# Side-chain replacements in a minibinder against cyclic pyranopterin monophosphate synthase

The target is bacterial cyclic pyranopterin monophosphate synthase.

Target sequence: MTDNAFNHLDQNGHAHMVNVTPKEPTHRRAVARCKVMMRPATVQAVANREMKKGDVLAVARVAGIQAAKRTSDMIPLCHPLMISAVSVNFELGDDFIAIEACVEVVDRTGVEMEALHACSTAALTVYDMCKSADREMTIADLTLWEKSGGRSGSYQRVGNIS

Starting binder sequence: DDDLEKAFANLGIDANSPLHKDLFEVVEELTKRYRELKKEAKKSGDTEELREFEETLKRVVKAIKDILKN

Modelled complex:
């Protein structure tokens, strides 16, 4: 026989429910990162906007934002969220493009999958637009770097991946 | 083509919205690049780069409309 929430009394004799905390809508944030590894010449072509189909980073940014909002369409156990902010940012290294996606919401569930999906879709878009110039790219290190909000508290990965 | 510039202008992106800030920046940059390519094509007579960019822009407009519909 299991106790129900009403079997516990405080010092004044009043029933005290065992706190089974329901999820409440809170402000939630998640950050994901990855890299697209490529030849240095390919990085330079992106930096100089030399790809035939246009500005790789601008298009990848749009794709990442779209992916964040469509995450529940692609990942069956994610449900729709009213995302309040999305950003997708890039850093160009010698032989990679680093991608960072940040997603925010006020809701009962976090946006970790939305951030990961935005980041990976932006990476796929970089890959697609560069693949005629570079046949040996690798998308690597897709990783959750930060989450905050909700009952489980905040998480922030120690150290930066370079 | 004036139709793509009008399509961008009619997207209704709010520069001050945190959801739309990156979209506003992208649209602004792509519009500037499009105007530059139109000017270059008019001077040179070579429209190949402009036509490829226009195909990209059509796809980007569709993606932004999808983002904004939610």
């Amino acid at each position: 026989m299991t106790d129900n929430a009403f079997n516990h009394l405080d010092q004044n004799g009043h029933a005290h429910m065992v706190n089974v905390t329901p999820k409440e809508p809170t402000h939630r944030r998640a950050v994901a990162r990855c890299k697209v590894m490529m030849r240095p010449a390919t990085v330079q072509a992106v930096a100089n906007r030399e790809m035939k189909k246009g500005d790789v980073l601008a298009v990848a940014r749009v794709a990442g934002i779209q992916a964040a909002k469509r995450t529940s369409d692609m990942i069956p156990l994610c449900h729709p969220l009213m995302i309040s902010a999305v950003s997708v940012n890039f850093e160009l290294g010698d032989d990679f493009i680093a991608i960072e996606a940040c997603v925010e919401v006020v809701d009962r569930t976090g946006v970790e999958m939305e951030a990961l999906h935005a980041c990976s879709t932006a990476a796929l878009t970089v890959y697609d637009m560069c693949k005629s110039a570079d046949r040996e790219m690798t998308i690597a290190d897709l990783t959750l770097w930060e989450k905050s909000g909700g009952r489980s508290g905040s998480y922030q990965r120690v150290g930066n991946i370079s | 083509d004036d139709d793509l510039e009008k399509a961008f202008a009619n997207l209704g992106i709010d520069a001050n919205s945190p959801l739309h800030k990156d979209l506003f920046e992208v649209v602004e940059e792509l519009t500037k690049r499009y105007r530059e390519l139109k000017k270059e094509a008019k001077k040179s007579g070579d429209t190949e780069e402009l036509r490829e960019f226009e195909e990209t822009l059509k796809r980007v407009v569709k993606a932004i409309k999808d983002i904004l519909k939610n």

All structures and binding outcomes here are computed predictions, not measurements.

## 1. Binder positions 19 and 26

With methionine in place of Leu19 and alanine in place of Val26, the first variant is predicted to bind more strongly than the starting design. Leu19, in a binder loop, offers a backbone hydrogen bond to target Ser84. Methionine keeps it and also lies against target Lys69 and Ile83 through Val86, plausibly because its flexible chain can follow the strand. In binder helix 2, Ala26 still meets target Ala58 and Arg61, while binder Leu23 takes over the contact with Val62. This variant becomes the reference, the design on which further replacements are built and judged.

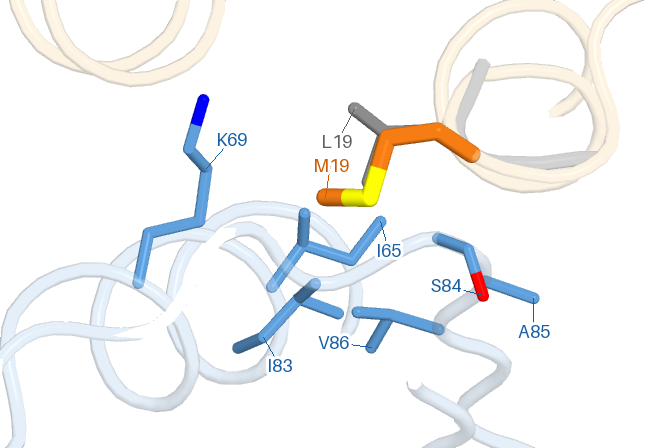
Methionine (new side chain, orange) in place of Leu19 (old side chain, gray), with target Lys69 and Ile83 through Val86 (blue). Throughout, dashed lines are the polar contacts of just the one model drawn; the description keeps to bonds found in a majority of the models.

## 2. Binder positions 18 and 60

Alanine in place of Pro18, together with phenylalanine in place of Val60, is expected to hurt binding badly. No reliable bound arrangement emerges. In the reference, loop residue Pro18 only grazes the target strand, whereas Val60 in helix 3 rests on target Val59 and Val62. An aromatic ring may be too large there, though losing proline could also loosen the loop. The reference stands.

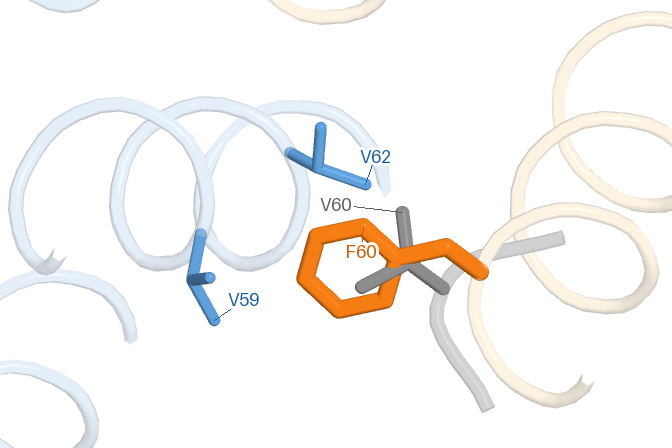
Phenylalanine in place of Val60, near target Val59 and Val62.

## 3. Binder positions 29, 33 and 62

Serine in place of Glu29, histidine in place of Arg33 and proline in place of Lys62 are together predicted to strengthen binding. Glu29 holds its negative charge close to target Asp55; serine removes that likely repulsion and hydrogen-bonds to both Asp55 and Arg49. One helical turn along, His33 trades arginine's hydrogen bond to the Arg49 backbone for packing against target Arg49 and Gly54. Neither side chain at binder position 62 keeps contact with the target. All three replacements enter the reference.

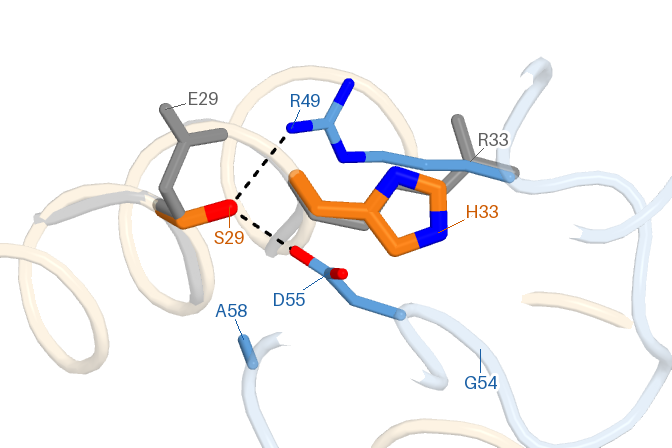
Serine in place of Glu29 and histidine in place of Arg33, with target Arg49, Gly54 and Asp55.

## 4. Binder positions 40 and 54

Predicted binding is essentially unchanged with lysine in place of Glu40 and aspartate in place of Glu54. Neither helical position engages the target before or after, which probably explains why even a charge reversal is tolerated. Neither replacement is kept.

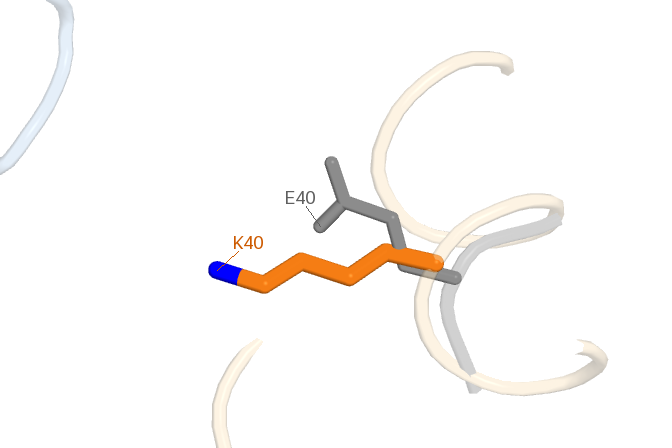
Lysine in place of Glu40, with no target residue near enough to draw.

## 5. Binder positions 2 and 64

Glutamate in place of Asp2 and valine in place of Ile64 make little difference to predicted binding. Position 2 stays off the interface. In helix 3, valine reaches target Val62 as isoleucine does, so the shorter hydrophobic side chain appears sufficient. The reference is retained.

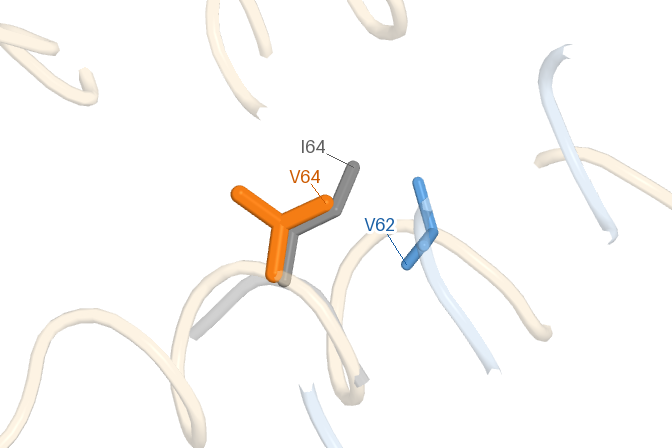
Valine in place of Ile64, beside target Val62.

## 6. Binder positions 23 and 29

A variant with tryptophan in place of Leu23 and alanine in place of Ser29 is predicted to weaken binding sharply. Tryptophan extends leucine's contact with target Ile65 to Val62, but binder Met19 loses its packing on target Lys69, Ser84 and Ala85, perhaps displaced by the ring. Alanine has no hydroxyl and forfeits the hydrogen bonds to target Arg49 and Asp55. Either loss could matter, and the variant is dropped.

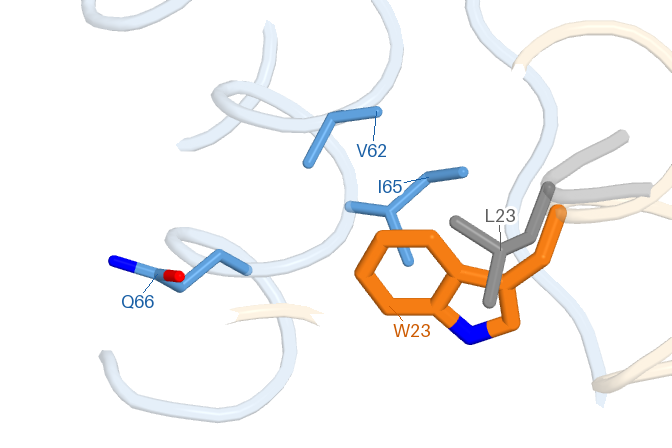
Tryptophan in place of Leu23, with target Val62, Ile65 and Gln66.

## 7. Binder positions 60 and 63

Glutamine in place of Val60, with tryptophan in place of Ala63, is expected to hurt greatly. The complex cannot be modelled with confidence. Glutamine would bring a polar amide to target Val59 and Val62, and tryptophan would add bulk where alanine just brushes target Val62 and Gln66. This face of helix 3 may need compact, nonpolar groups. Both replacements are discarded.

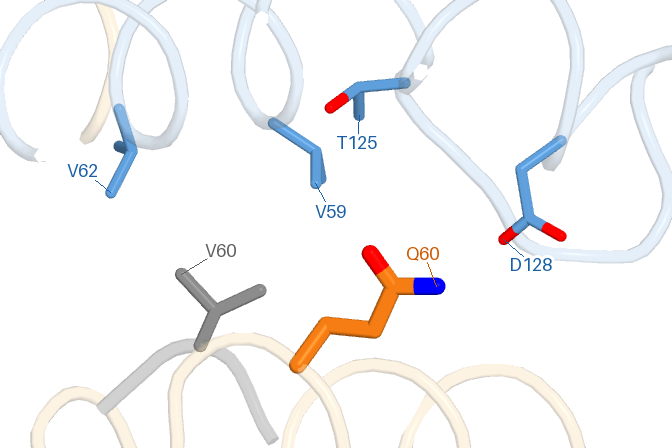
Glutamine in place of Val60, overlaid on the reference pose, with target Val59, Val62, Thr125 and Asp128.

## 8. Binder positions 30 and 52

Predicted binding falls steeply with tyrosine in place of both Leu30 and Glu52. In the reference, Leu30 in helix 2 covers target Ala58, and Glu52 in helix 3 lies against target Lys52. The rings may not fit, but the variant has no trustworthy pose to inspect. The reference stays.

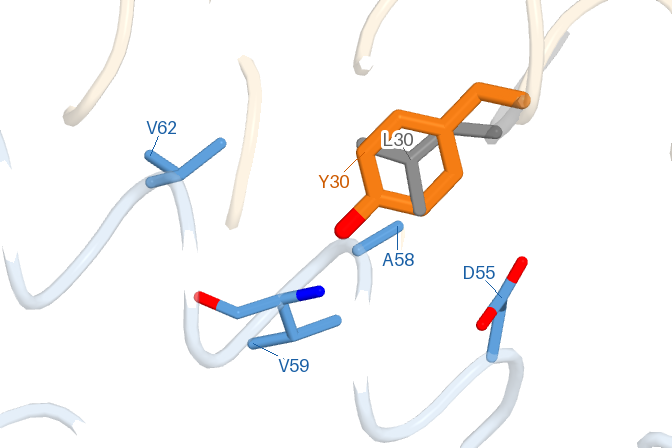
Tyrosine in place of Leu30, with target Asp55, Ala58, Val59 and Val62.

## 9. Binder positions 15, 25 and 43

Glycine in place of Ala15, isoleucine in place of Glu25 and glutamate in place of Lys43 leave predicted binding about level. None of the original residues holds a steady contact, and of the new ones only Ile25, in helix 2, comes within marginal reach of target Arg61. The variant is not adopted.

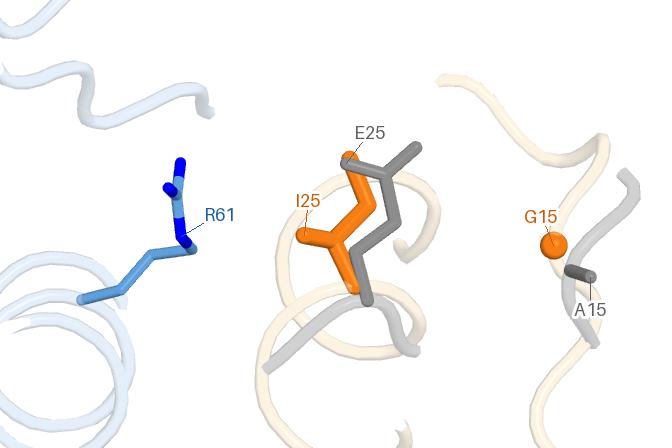
Isoleucine in place of Glu25 and glycine in place of Ala15, with target Arg61.

## 10. Binder positions 22, 26 and 66

Serine in place of Asp22, leucine in place of Ala26 and tyrosine in place of Asp66 are predicted to weaken binding severely. No dependable pose is found. In the reference, Asp22 in helix 2 forms a salt bridge with target Arg61 and a hydrogen bond to the Val88 backbone. Asp66 in helix 3 similarly pairs with target Arg70 and hydrogen-bonds to Gln66. Both charges disappear, and leucine may crowd target Ala58 and Arg61, so the cause cannot be singled out. The reference is unchanged.

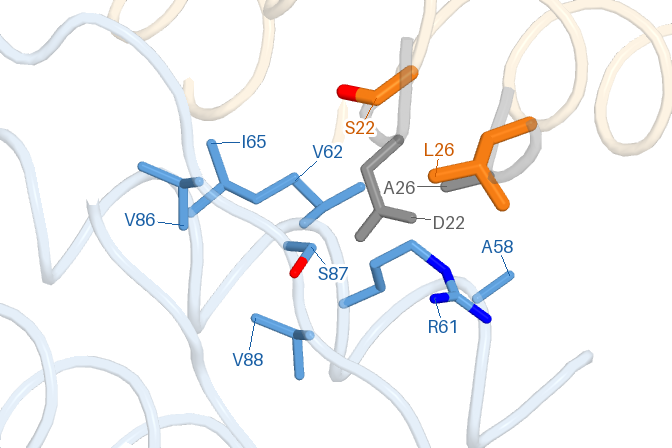
Serine in place of Asp22 and leucine in place of Ala26, with target Ala58, Arg61, Ser87 and Val88.

## 11. Binder positions 29, 52 and 66

Combining valine in place of Ser29, glutamine in place of Glu52 and asparagine in place of Asp66 is expected to hurt considerably. Valine meets target Ala58 but cannot reproduce serine's hydrogen bonds, and Gln52 loses touch with target Lys52. Asparagine resembles aspartate in shape but lacks its charge, and only skims target Gln66 and Arg70. The lost polar interactions are a likely cause. None of these replacements is kept.

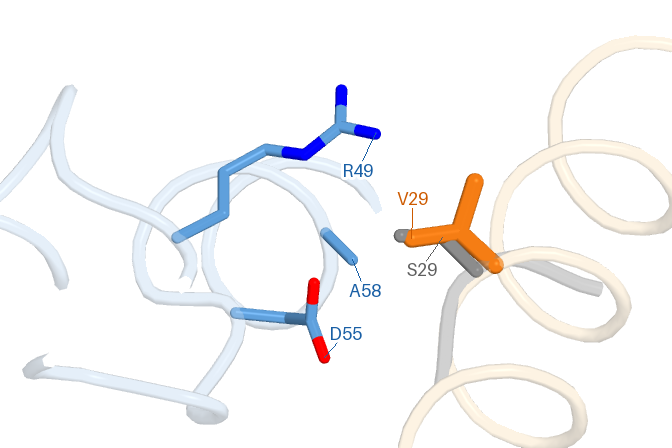
Valine in place of Ser29, with target Arg49, Asp55 and Ala58.

## 12. Binder positions 22 and 66

Methionine in place of Asp22 and asparagine in place of Asp66 give much weaker predicted binding. Methionine lies against target Arg61, Ile65 and Ser87, but the salt bridge and the hydrogen bond to Val88 are gone. Asn66 again fails to pair with target Arg70. Extra nonpolar contact seems a poor exchange for these interactions, and the reference holds.

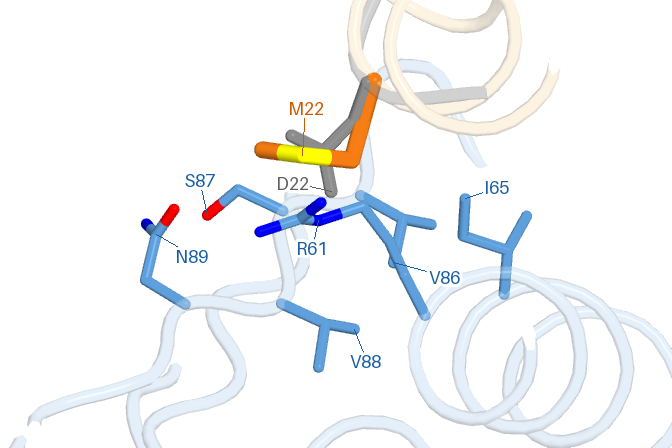
Methionine in place of Asp22, with target Arg61, Ile65, Ser87 and Val88.

## 13. Binder positions 22 and 30

A large loss of binding is predicted for histidine in place of Asp22 with arginine in place of Leu30. The binder's placement becomes uncertain. Histidine may be too bulky to reach the target Val88 backbone as aspartate does, while arginine would put a charge where leucine covers nonpolar target Ala58. The variant is set aside.

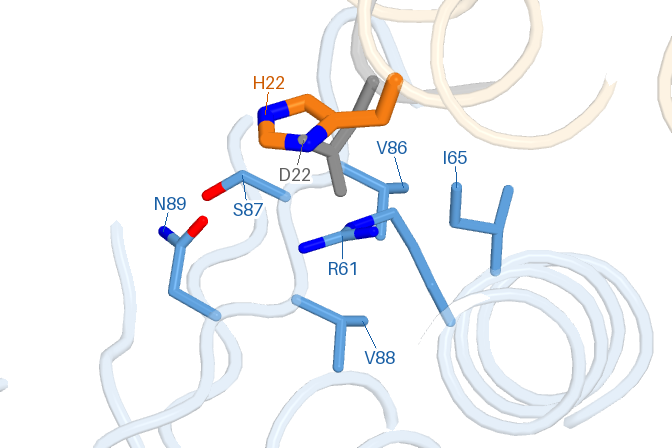
Histidine in place of Asp22, with target Arg61, Ser87 and Val88.

## 14. Binder positions 22 and 63

Isoleucine in place of Asp22 and valine in place of Ala63 are predicted to weaken binding markedly. Like methionine, isoleucine touches target Arg61, Ile65 and Ser87 without aspartate's polar bonds. Val63 sits more fully against target Val62 and Gln66, but the backbone hydrogen bond between binder Lys69 and target Lys69 disappears, as does packing between binder Met19 and target Ser84. The added bulk may shift the binder slightly. The reference remains.

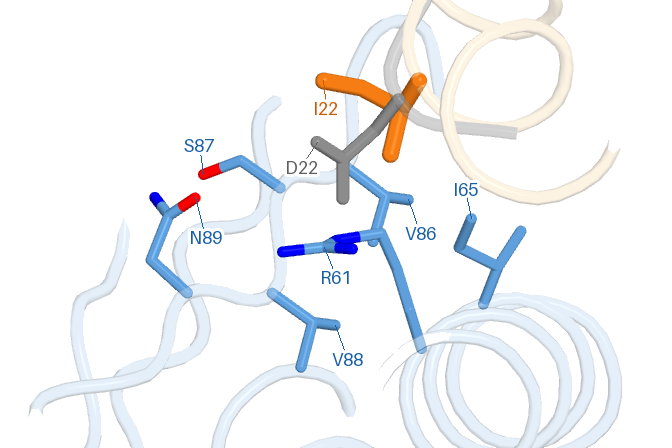
Isoleucine in place of Asp22, with target Arg61, Ile65, Ser87 and Val88.

## 15. Binder positions 19, 29 and 30

With tryptophan in place of Met19, isoleucine in place of Ser29 and valine in place of Leu30, binding is expected to suffer heavily. The rigid ring contacts target Ile65, Lys69 and Val86 but gives up methionine's packing along Ile83 to Ala85. Ile29 exchanges serine's hydrogen bonds for contact with target Ala58, which the shortened Val30 now scarcely reaches. Each could contribute, and none is carried forward.

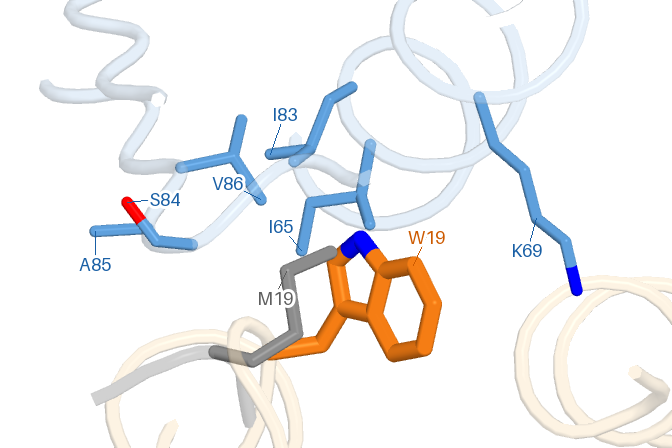
Tryptophan in place of Met19, with target Ile65, Lys69 and Ile83 through Val86.

## 16. Binder positions 33, 66 and 69

Leucine in place of His33, asparagine in place of Asp66 and glycine in place of Lys69 are expected to hurt substantially. Leucine keeps histidine's contact with target Gly54 but moves from Arg49 to Asp55. Asn66 lacks the salt bridge to target Arg70, and Gly69, in the binder's tail, loses the backbone hydrogen bond to target Lys69. A new salt bridge from binder Glu36 to target Arg49 apparently cannot compensate. The reference is kept.

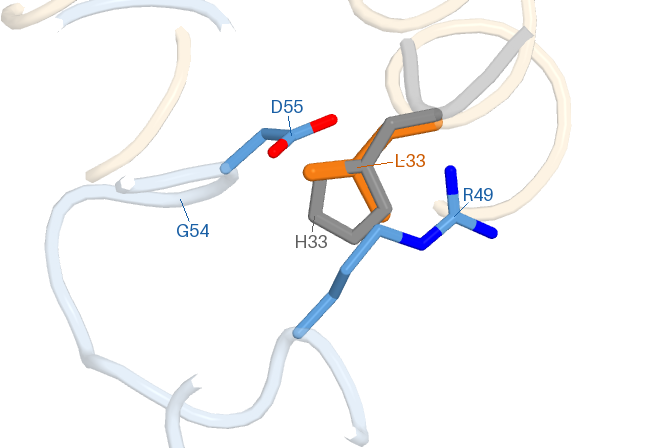
Leucine in place of His33, with target Arg49, Gly54 and Asp55.

## 17. Binder positions 25 and 61

Isoleucine in place of Glu25, paired with leucine in place of Val61, is expected to help binding. The contacts do not explain why: Ile25 only grazes target Arg61, and binder position 61 stays off the interface. Ile25 brings no clear gain in variant 9, so Leu61 or the combination may matter, perhaps by steadying the binder's helices. This variant becomes the reference.

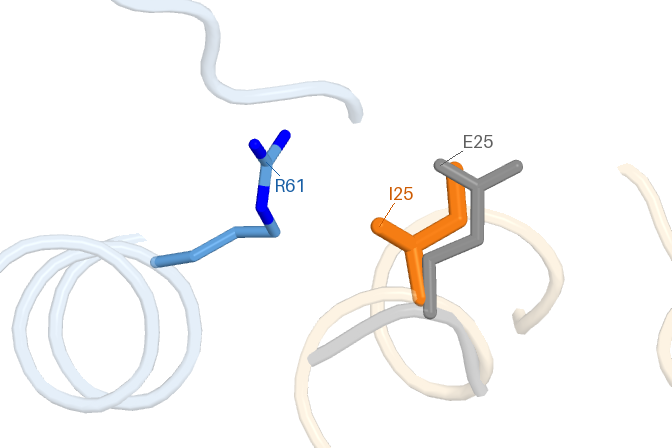
Isoleucine in place of Glu25, near target Arg61.

## 18. Binder positions 22, 33 and 69

Serine in place of Asp22, phenylalanine in place of His33 and glutamine in place of Lys69 have little net effect on predicted binding. Ser22 loses the salt bridge to target Arg61 but keeps the hydrogen bond to Val88, unlike methionine or isoleucine. That bond may matter more than the charge, and serine alone is unlikely to explain variant 10. Phe33 preserves contact with target Arg49 and adds Gly54, while Gln69 retains the backbone bond to target Lys69. The reference is not replaced.

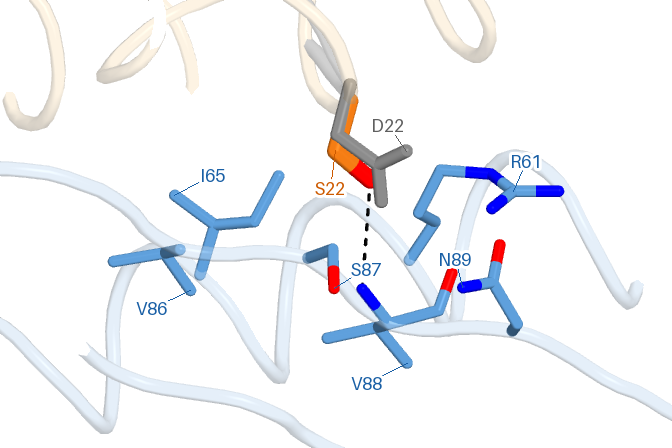
Serine in place of Asp22, with target Arg61, Ser87 and Val88.

## What the target asks of a binder

The best design is variant 17, which carries Met19, Ile25, Ala26, Ser29, His33, Leu61 and Pro62. It has a confidently modelled interface and is predicted to bind far more strongly than the starting design.

Final binder sequence: DDDLEKAFANLGIDANSPMHKDLFIAVESLTKHYRELKKEAKKSGDTEELREFEETLKRVLPAIKDILKN

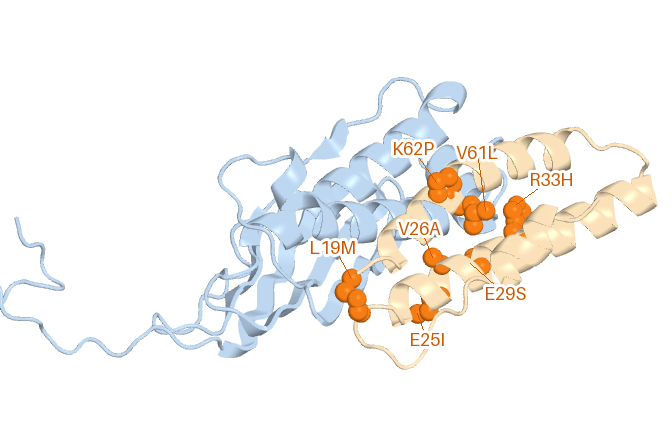
The final complex, with the target pale blue, the binder pale orange and side chains that differ from the start as orange spheres.

Because the replacements come in groups, preferences at single positions are inferences. The predictions favor a hydrophobic center over target Ala58, Val59, Val62 and Ile65, supplied by binder Ala26, Leu30, Val60, Ile67 and isoleucine or valine at 64. Flexible methionine at binder position 19 suits the target strand around Ser84.

Around this center, they favor well-placed polar groups: aspartate or serine at binder position 22 for the target Val88 backbone, serine at 29 for target Arg49 and Asp55, and aspartate at 66 for target Gln66 and Arg70. Histidine or phenylalanine at 33 can lie against target Arg49.

They disfavor larger side chains at binder positions 23, 26, 60 and 63, tryptophan at 19, and departures from leucine at 30. Also to be avoided are a negative charge beside target Asp55, loss of the charge at binder position 66, and nonpolar contacts gained at the cost of hydrogen bonds at 22 or 29.